# Editing a minibinder against a PH domain-containing protein

Our target is a PH domain-containing protein from Bilateria, possibly just one domain of it.

Target sequence: MHACRQPMEGQLSKYTNVMKGWQYRWFVLNPELGRLEYFEKEEHKKLQKPSRGNVMLAGAVICPSDEDSQTFIVNAVNGEVYRLKALDARERQHWVNRLRATAEYHGDFMVSLIGWLVFKLCG

Starting minibinder: MNLSAEQRRAVIKGLEELIDEVKDDEEGAQIVLNAAYFFYYLAGADEEDKKAVRELIRRVKEELQ

Predicted structure:
């Protein structure tokens, strides 16, 4: 198992829509479950309130944006797109690295699980 | 991922069998849920497969609540 199991959380800005624009959210990466979720603020996470949203990372594509040094895009397999902005370029690289590692690990696991089910039940 | 119709039905059947193995195991149930979502969006346009996977997802979500 690789070091991608270390949890990560922190504040990022998320683009919501033209009316609300960029909103601060508390993001939580769960590397064991392959999930990125977010809360309106950290206190909601600490109180174990339901997350405001989440996305499955298995197979997701994480792209740094060319528009600046802070923005990056999370493209989930289900078509959901998170447009996120870090405090600075270093923080962006940390999130991108961790999200990519998590997405690749869980994507590989899902492909393997599907292959095993096919083999077991068709072969 | 390019699966035949027979292979897609095998994956669905396999996921259904896994639900029973992971009931009482929240992490296991979450893995099955993720696999169902992953498969749903990789499956072809066969509506029978999509219907079956939506039902799978519903069952696993009930196990997690």
């Amino acid at each position: 198992m690789h070091a991608c199991r270390q949890p990560m959380e922190g504040q990022l800005s998320k683009y919501t829509n033209v009316m609300k624009g960029w909103q601060y959210r508390w993001f939580v990466l769960n590397p064991e479950l392959g999930r990125l979720e977010y809360f309106e603020k950290e206190e909601h996470k600490k109180l174990q309130k339901p997350s405001r949203g989440n996305v499955m990372l298995a197979g997701a594509v994480i792209c740094p944006s060319d528009e600046d040094s802070q923005t990056f895009i999370v493209n989930a397999v289900n078509g959901e797109v998170y447009r996120l902005k870090a405090l600075d370029a270093r923080e962006r690289q940390h999130w991108v690295n961790r999200l990519r590692a998590t997405a690749e690990y869980h994507g590989d696991f899902m492909v393997s699980l599907i292959g095993w089910l096919v083999f077991k039940l068709c072969g | 991922m390019n699966l035949s119709a027979e292979q897609r039905r095998a994956v669905i059947k396999g996921l259904e069998e896994l639900i029973d193995e992971v009931k009482d195991d929240e992490e296991g149930a979450q893995i099955v849920l993720n696999a169902a979502y992953f498969f749903y969006y990789l499956a072809g346009a066969d509506e029978e497969d999509k219907k079956a996977v939506r039902e799978l997802i519903r069952r696993v979500k009930e196990e997690l609540q």

Every structure here is modelled, and every verdict on binding is a prediction from a computed interface score, not a measurement.

## G14K

We begin with G14K, and predicted affinity decreases sharply. Gly14, in the binder's first helix, only grazes the target's Leu117 and Leu121. With lysine there, the binder can no longer be placed reliably on the target. Glycine has no side chain, so it may let the helix lie close to those leucines in a way that a charged side chain cannot. We keep the starting design.

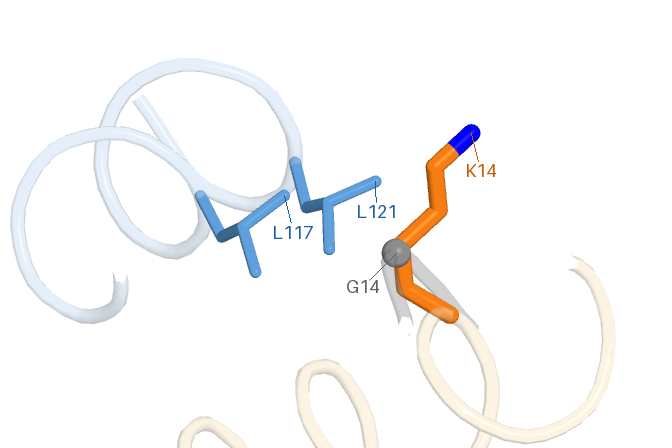
G14K, with the old residue in gray, the new side chain in orange, and the target's Leu117 and Leu121 in blue. These views use one predicted model apiece and draw its polar contacts as dashes; the text counts only contacts that most of the models share.

## A35Y

A35Y, in the second helix, gives a much poorer predicted binder. The binder's Ala35 rests against the target's Met110, whereas the tyrosine design has no dependable bound arrangement. A spot that suits a small, nonpolar methyl group probably has trouble accepting a large ring tipped with a hydroxyl. Alanine stays.

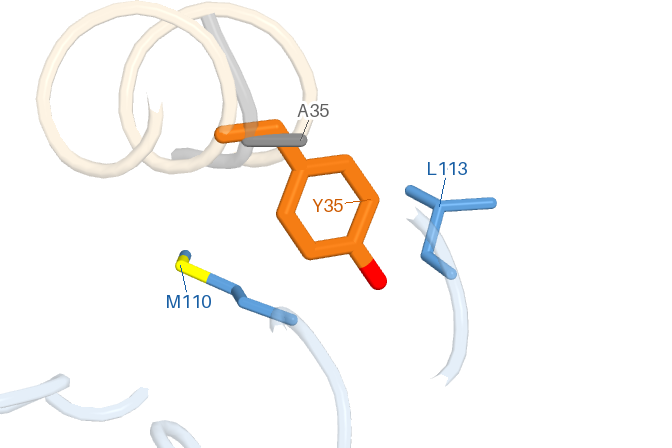
A35Y beside the target's Met110 and Leu113.

## E27Y

With E27Y, predicted affinity increases. Glu27, in the binder's second helix, has no lasting contact with the target. Tyrosine lies against the target's loop residues Glu32 and Leu33, and hydrogen-bonds to the backbone of Glu32. Elsewhere, binder Tyr37 picks up target Met56, while binder Ile31 lets go of target Phe109.

Why might this help? We have removed a negative charge near an acidic target residue, and supplied both a ring for packing and a hydroxyl for hydrogen bonding. We carry E27Y forward.

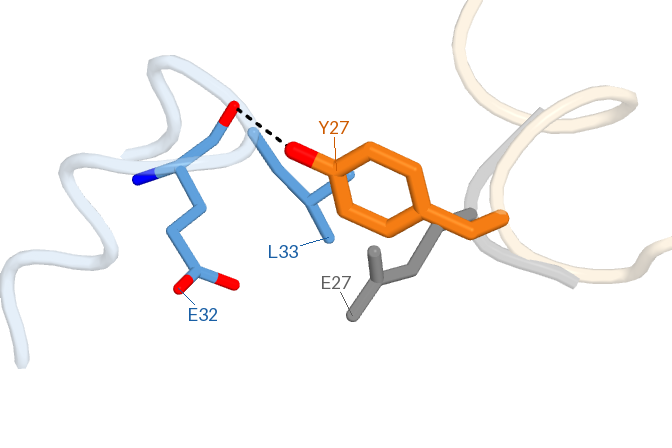
E27Y with the target's Glu32 and Leu33.

## A35E/F39Y/Y41A

The combination A35E/F39Y/Y41A is far inferior by the score to the best design so far. Beforehand, the binder's Ala35 lightly touches target Met110 and Leu113, its Phe39 meets target Ile114, and its Tyr41 covers target Val77 and Asn78. Afterward, the modelled complex is too uncertain to read. We have put a charge and a hydroxyl near a greasy helix and removed a packing ring. Any of these could hurt, and we keep none.

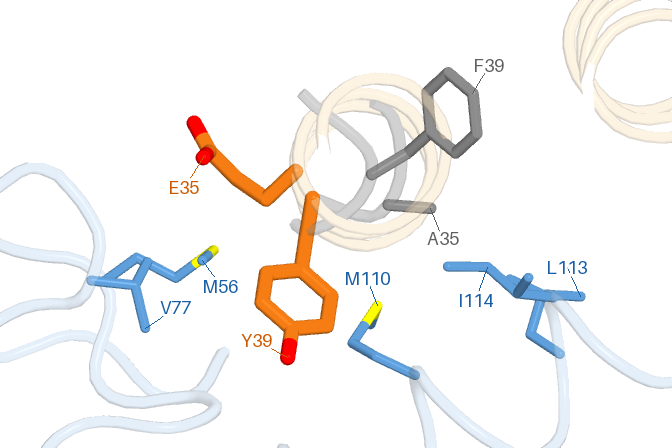
A35E/F39Y, laid onto the earlier design's pose, with the target's Met56, Val77, Met110, Leu113 and Ile114.

## G14D

G14D brings a large decrease in predicted affinity. Where the binder's glycine just brushed target Leu117 and Leu121, aspartate presses on Leu117 and forms a salt bridge with target Lys120. The whole binder shifts. Its Leu3, Ala10 and Val11 gain contacts, while its Met1, Glu6 and Gln7 lose the target's Val111, Cys122 and Val118, respectively.

Notice that a new salt bridge need not mean a better design. Both charges have now fared badly here, which suggests that the trouble is fitting a charged side chain into a close, nonpolar junction. Glycine stays.

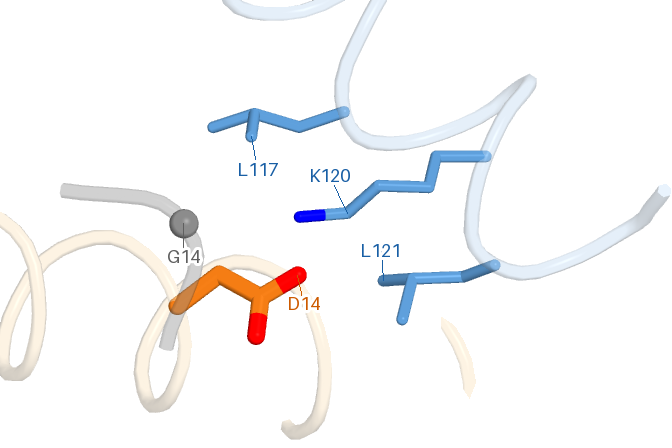
G14D with the target's Leu117, Lys120 and Leu121.

## Q30W

The Q30W design is a better predicted binder. Gln30, in the binder's second helix, touches target Leu33 and hydrogen-bonds to target Arg35. Tryptophan spreads across the target's Leu33, Arg35 and Met56, and hydrogen-bonds to the Leu33 backbone. Its broad ring plausibly suits the hydrocarbon portions of these side chains.

Other contacts adjust. The binder's Leu18, Tyr37 and Phe38 gain target Leu117, Asn78 and Gly107, respectively. Its Tyr27 stops packing against target Glu32, its Phe38 leaves target Ile114, and its Asn34 loses a hydrogen bond to the target backbone. E27Y/Q30W becomes the best design so far.

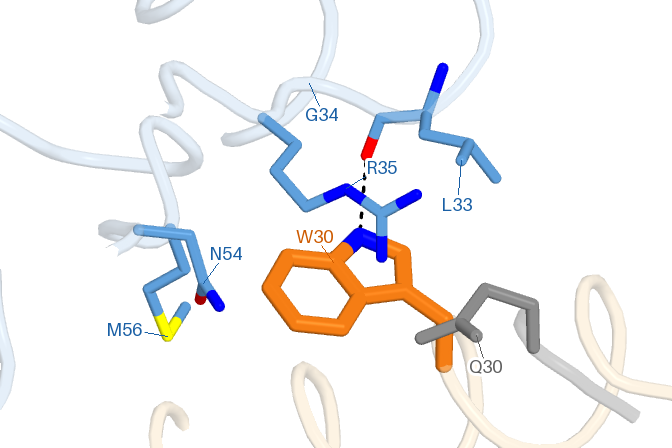
Q30W among the target's Leu33, Gly34, Arg35, Asn54 and Met56.

## E6P/E17D/A35Q

Predicted affinity decreases steeply with E6P/E17D/A35Q. Before the edits, binder Glu6 contacts target Cys122, binder Glu17 skims target Leu121, and binder Ala35 sits lightly against target Met110, Leu113 and Ile114. After them, we get no trustworthy placement. Proline may disturb the first helix, and glutamine may be too large and polar for position 35, but this design cannot separate the causes. We drop all three.

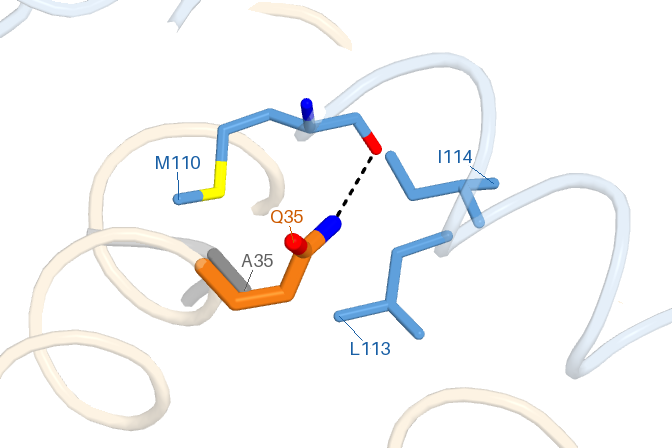
A35Q with the target's Met110, Leu113 and Ile114.

## V11L/W30Y/F38M

V11L/W30Y/F38M makes a far poorer predicted binder, with no clear way of sitting on the target. In the best design so far, binder Val11 grazes target Ile114, Leu117 and Val118. Binder Trp30 covers target Leu33, Arg35 and Met56, and binder Phe38 meets target Gly107, Met110 and Val111. Each edit stays within a broad chemical family, so shape may matter as much as hydrophobicity. None is retained.

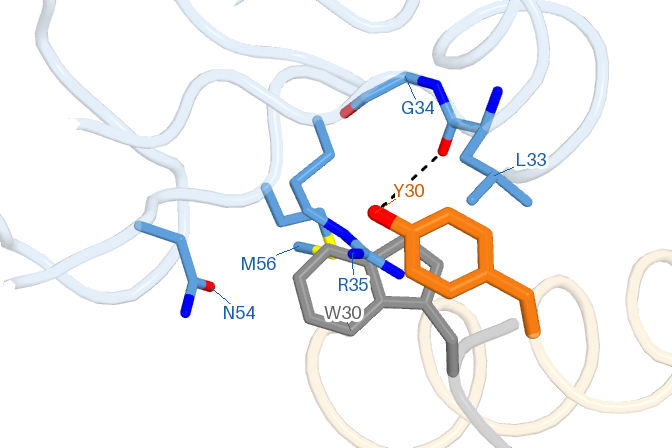
W30Y with the target's Leu33, Gly34, Arg35, Asn54 and Met56.

## I57M

By the score, I57M is greatly inferior. Position 57 lies in the binder's third helix, and neither isoleucine nor methionine keeps up a contact with the target, so the contacts do not explain this result. Perhaps the edit disturbs the binder's own packing. We stay with isoleucine.

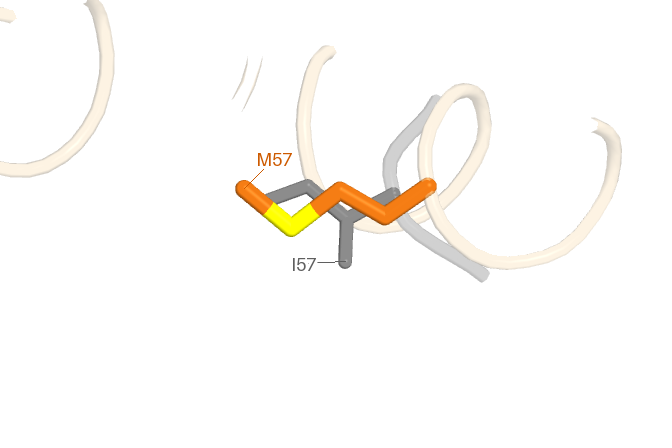
I57M, with no target residue close enough to be drawn.

## Y37E

Y37E leaves predicted affinity essentially unchanged. Tyr37, in the binder's second helix, lies against target Met56 and Asn78, which glutamate hardly reaches. Meanwhile, binder Tyr27 regains its packing with target Glu32, and binder Phe38 recovers target Ile114. Those gains may offset the loss, or the ring may simply contribute little. The best design so far remains E27Y/Q30W.

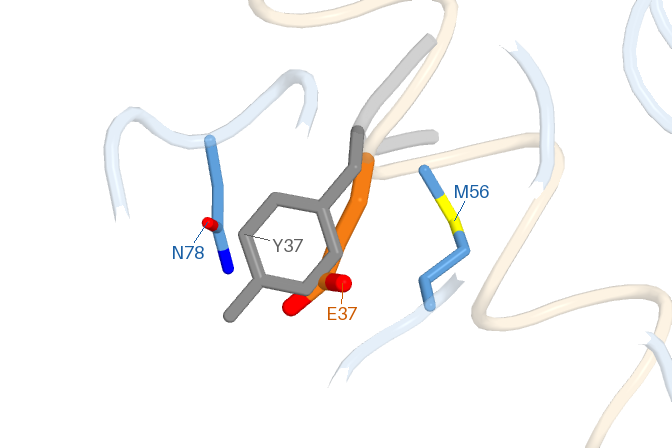
Y37E beside the target's Met56 and Asn78.

## V11L

On its own, V11L decreases predicted affinity by a wide margin. The binder's valine lightly touches target Ile114, Leu117 and Val118, while leucine settles onto Leu117. Binder Leu15 loses that same partner, binder Phe38 exchanges target Val111 for Met56 and Gly59, and binder Ile31 gains target Met110.

One extra carbon and a different branch point seem enough to alter how the helices meet. This edit could also account for much of the loss in V11L/W30Y/F38M, though it does not clear the other two. Valine stays.

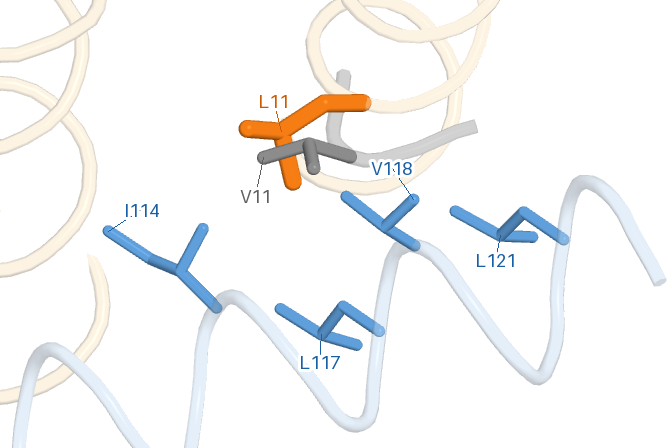
V11L among the target's Ile114, Leu117, Val118 and Leu121.

## E17R/N34E/Y37F

E17R/N34E/Y37F yields a poorer predicted binder. Binder position 17 only skims target Leu121, before and after. Binder Glu34 keeps asparagine's contacts with target Met56 and Met110, and adds Ala58 and a hydrogen bond to His106. Binder Phe37 holds target Met56 but gives up Asn78.

Elsewhere, the binder's Phe38 and Phe39 gain target Ile114, but its Leu18 loses target Leu117 and its Trp30 loses the hydrogen bond to target Leu33. Placing a charge between two methionines may cost more than the new contacts return, although we cannot single out one edit. We set this design aside.

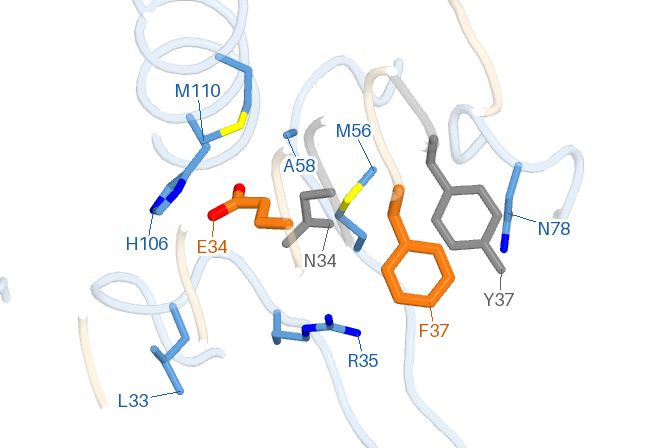
N34E/Y37F with target residues including Met56, Ala58, Asn78, His106 and Met110.

## A35S

With A35S, the design is far inferior by the score. The binder's alanine lightly touches target Met110, Leu113 and Ile114, and serine still brushes the first two. Binder Leu18 loses target Leu117, binder Asn34 loses target Met110, and binder Phe38 trades target Gly107 for Ile114.

We have added just one oxygen atom. Taken with tyrosine, and less directly with the glutamate and glutamine combinations, this suggests that position 35 needs to be both small and nonpolar. We keep alanine.

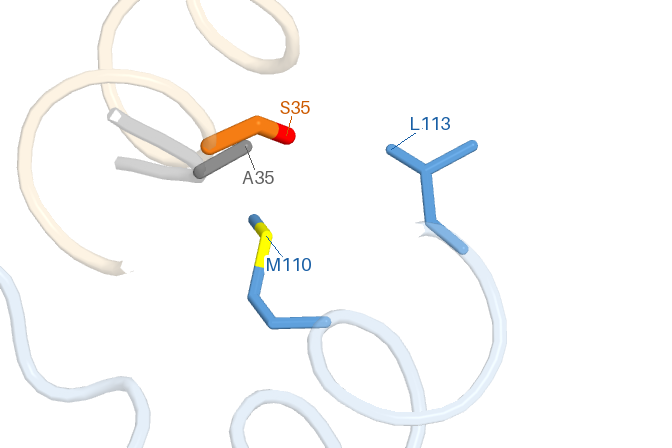
A35S next to the target's Met110 and Leu113.

## E6K/Y37E/L42T

With E6K/Y37E/L42T, the design is superior by the score. Binder Lys6 touches target Cys122 as glutamate did, and binder Thr42 touches target Val77 as leucine did. Binder Glu37 keeps target Met56, leaves Asn78, and forms a salt bridge with Arg35.

Around it, binder Asn34 gains hydrogen bonds to target Arg35 and the Leu33 backbone, and binder Tyr27 again packs against target Glu32. In exchange, binder Trp30 loses its hydrogen bond and its contact with target Met56, and binder Phe38 leaves target Gly107.

The polar network around target Arg35 is a plausible source of the gain. But remember that Y37E alone makes no such bridge and little difference, so the credit belongs to the combination. We carry all three edits forward.

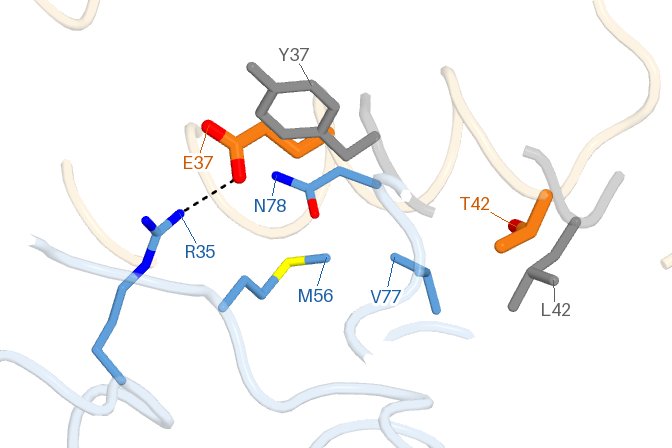
Y37E/L42T with the target's Arg35, Met56, Val77 and Asn78.

## F38W

Predicted affinity decreases with F38W. At binder position 38, tryptophan meets the same target residues as phenylalanine: Met56, Ala58, Met110, Val111 and Ile114. Binder Phe39 even gains target Ile114, so the contacts offer no clear explanation. The larger ring may fit this hydrophobic patch less comfortably. Phenylalanine stays.

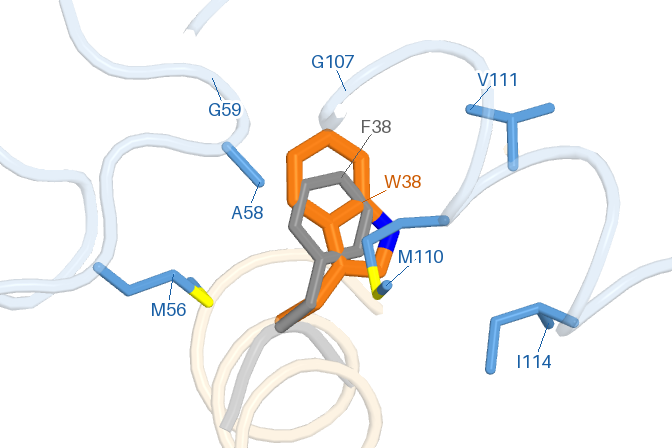
F38W among target residues including Met56, Ala58, Met110, Val111 and Ile114.

## N34R/E37A/F38L

N34R/E37A/F38L is a much poorer predicted binder, and its position on the target is unresolved. The edits replace binder Asn34, which hydrogen-bonds to target Leu33 and Arg35, remove binder Glu37's salt bridge to that arginine, and shrink binder Phe38 in its hydrophobic patch. Repulsion between the new arginine and target Arg35 could add to these losses, but we cannot divide up the blame. None of the edits is kept.

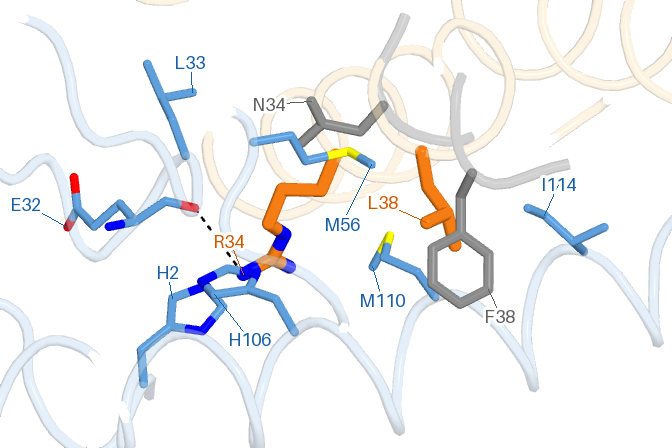
N34R/F38L with target residues including Glu32, Leu33, Met56, His106, Met110 and Ile114.

## E6K/E27Y/Q30W/Y37E/L42T

Our best design overall carries E6K/E27Y/Q30W/Y37E/L42T. It is a far better predicted binder than the starting design, and its interface is modelled with confidence.

Final sequence: MNLSAKQRRAVIKGLEELIDEVKDDEYGAWIVLNAAEFFYYTAGADEEDKKAVRELIRRVKEELQ

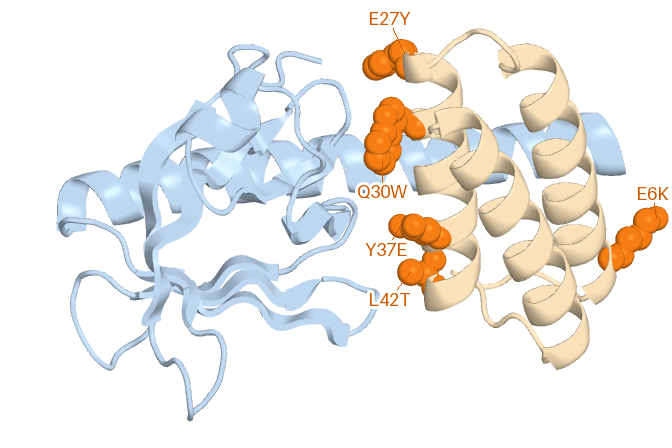
The whole final complex, with the target in pale blue, the binder in pale orange, and side chains that differ from the start as orange spheres.

So what does this target want? Along its helix from Met110 to Leu121, the predictions favor a closely fitted, nonpolar face, supplied by the binder's Met1, Ala10, Val11, Leu15 and Leu18. Binder Phe38 spans from that helix to target Met56 and Ala58, and is preferred over tryptophan. Nearby, the binder's Tyr41 and Thr42 cover target Val77.

Around the target's Glu32, Leu33 and Arg35, the predictions favor aromatic side chains, with tyrosine at binder position 27 and tryptophan at 30, each supported by a single edit. They also favor a design in which binder Asn34 and Glu37 give target Arg35 polar partners, though glutamate comes with a gain only alongside Lys6 and Thr42.

Finally, the predictions argue against charged side chains at binder Gly14, anything larger or more polar at Ala35, leucine at Val11, and methionine at Ile57. These binder residues touch the target lightly or not at all, yet a single edit at any of them can bring a large loss in predicted affinity.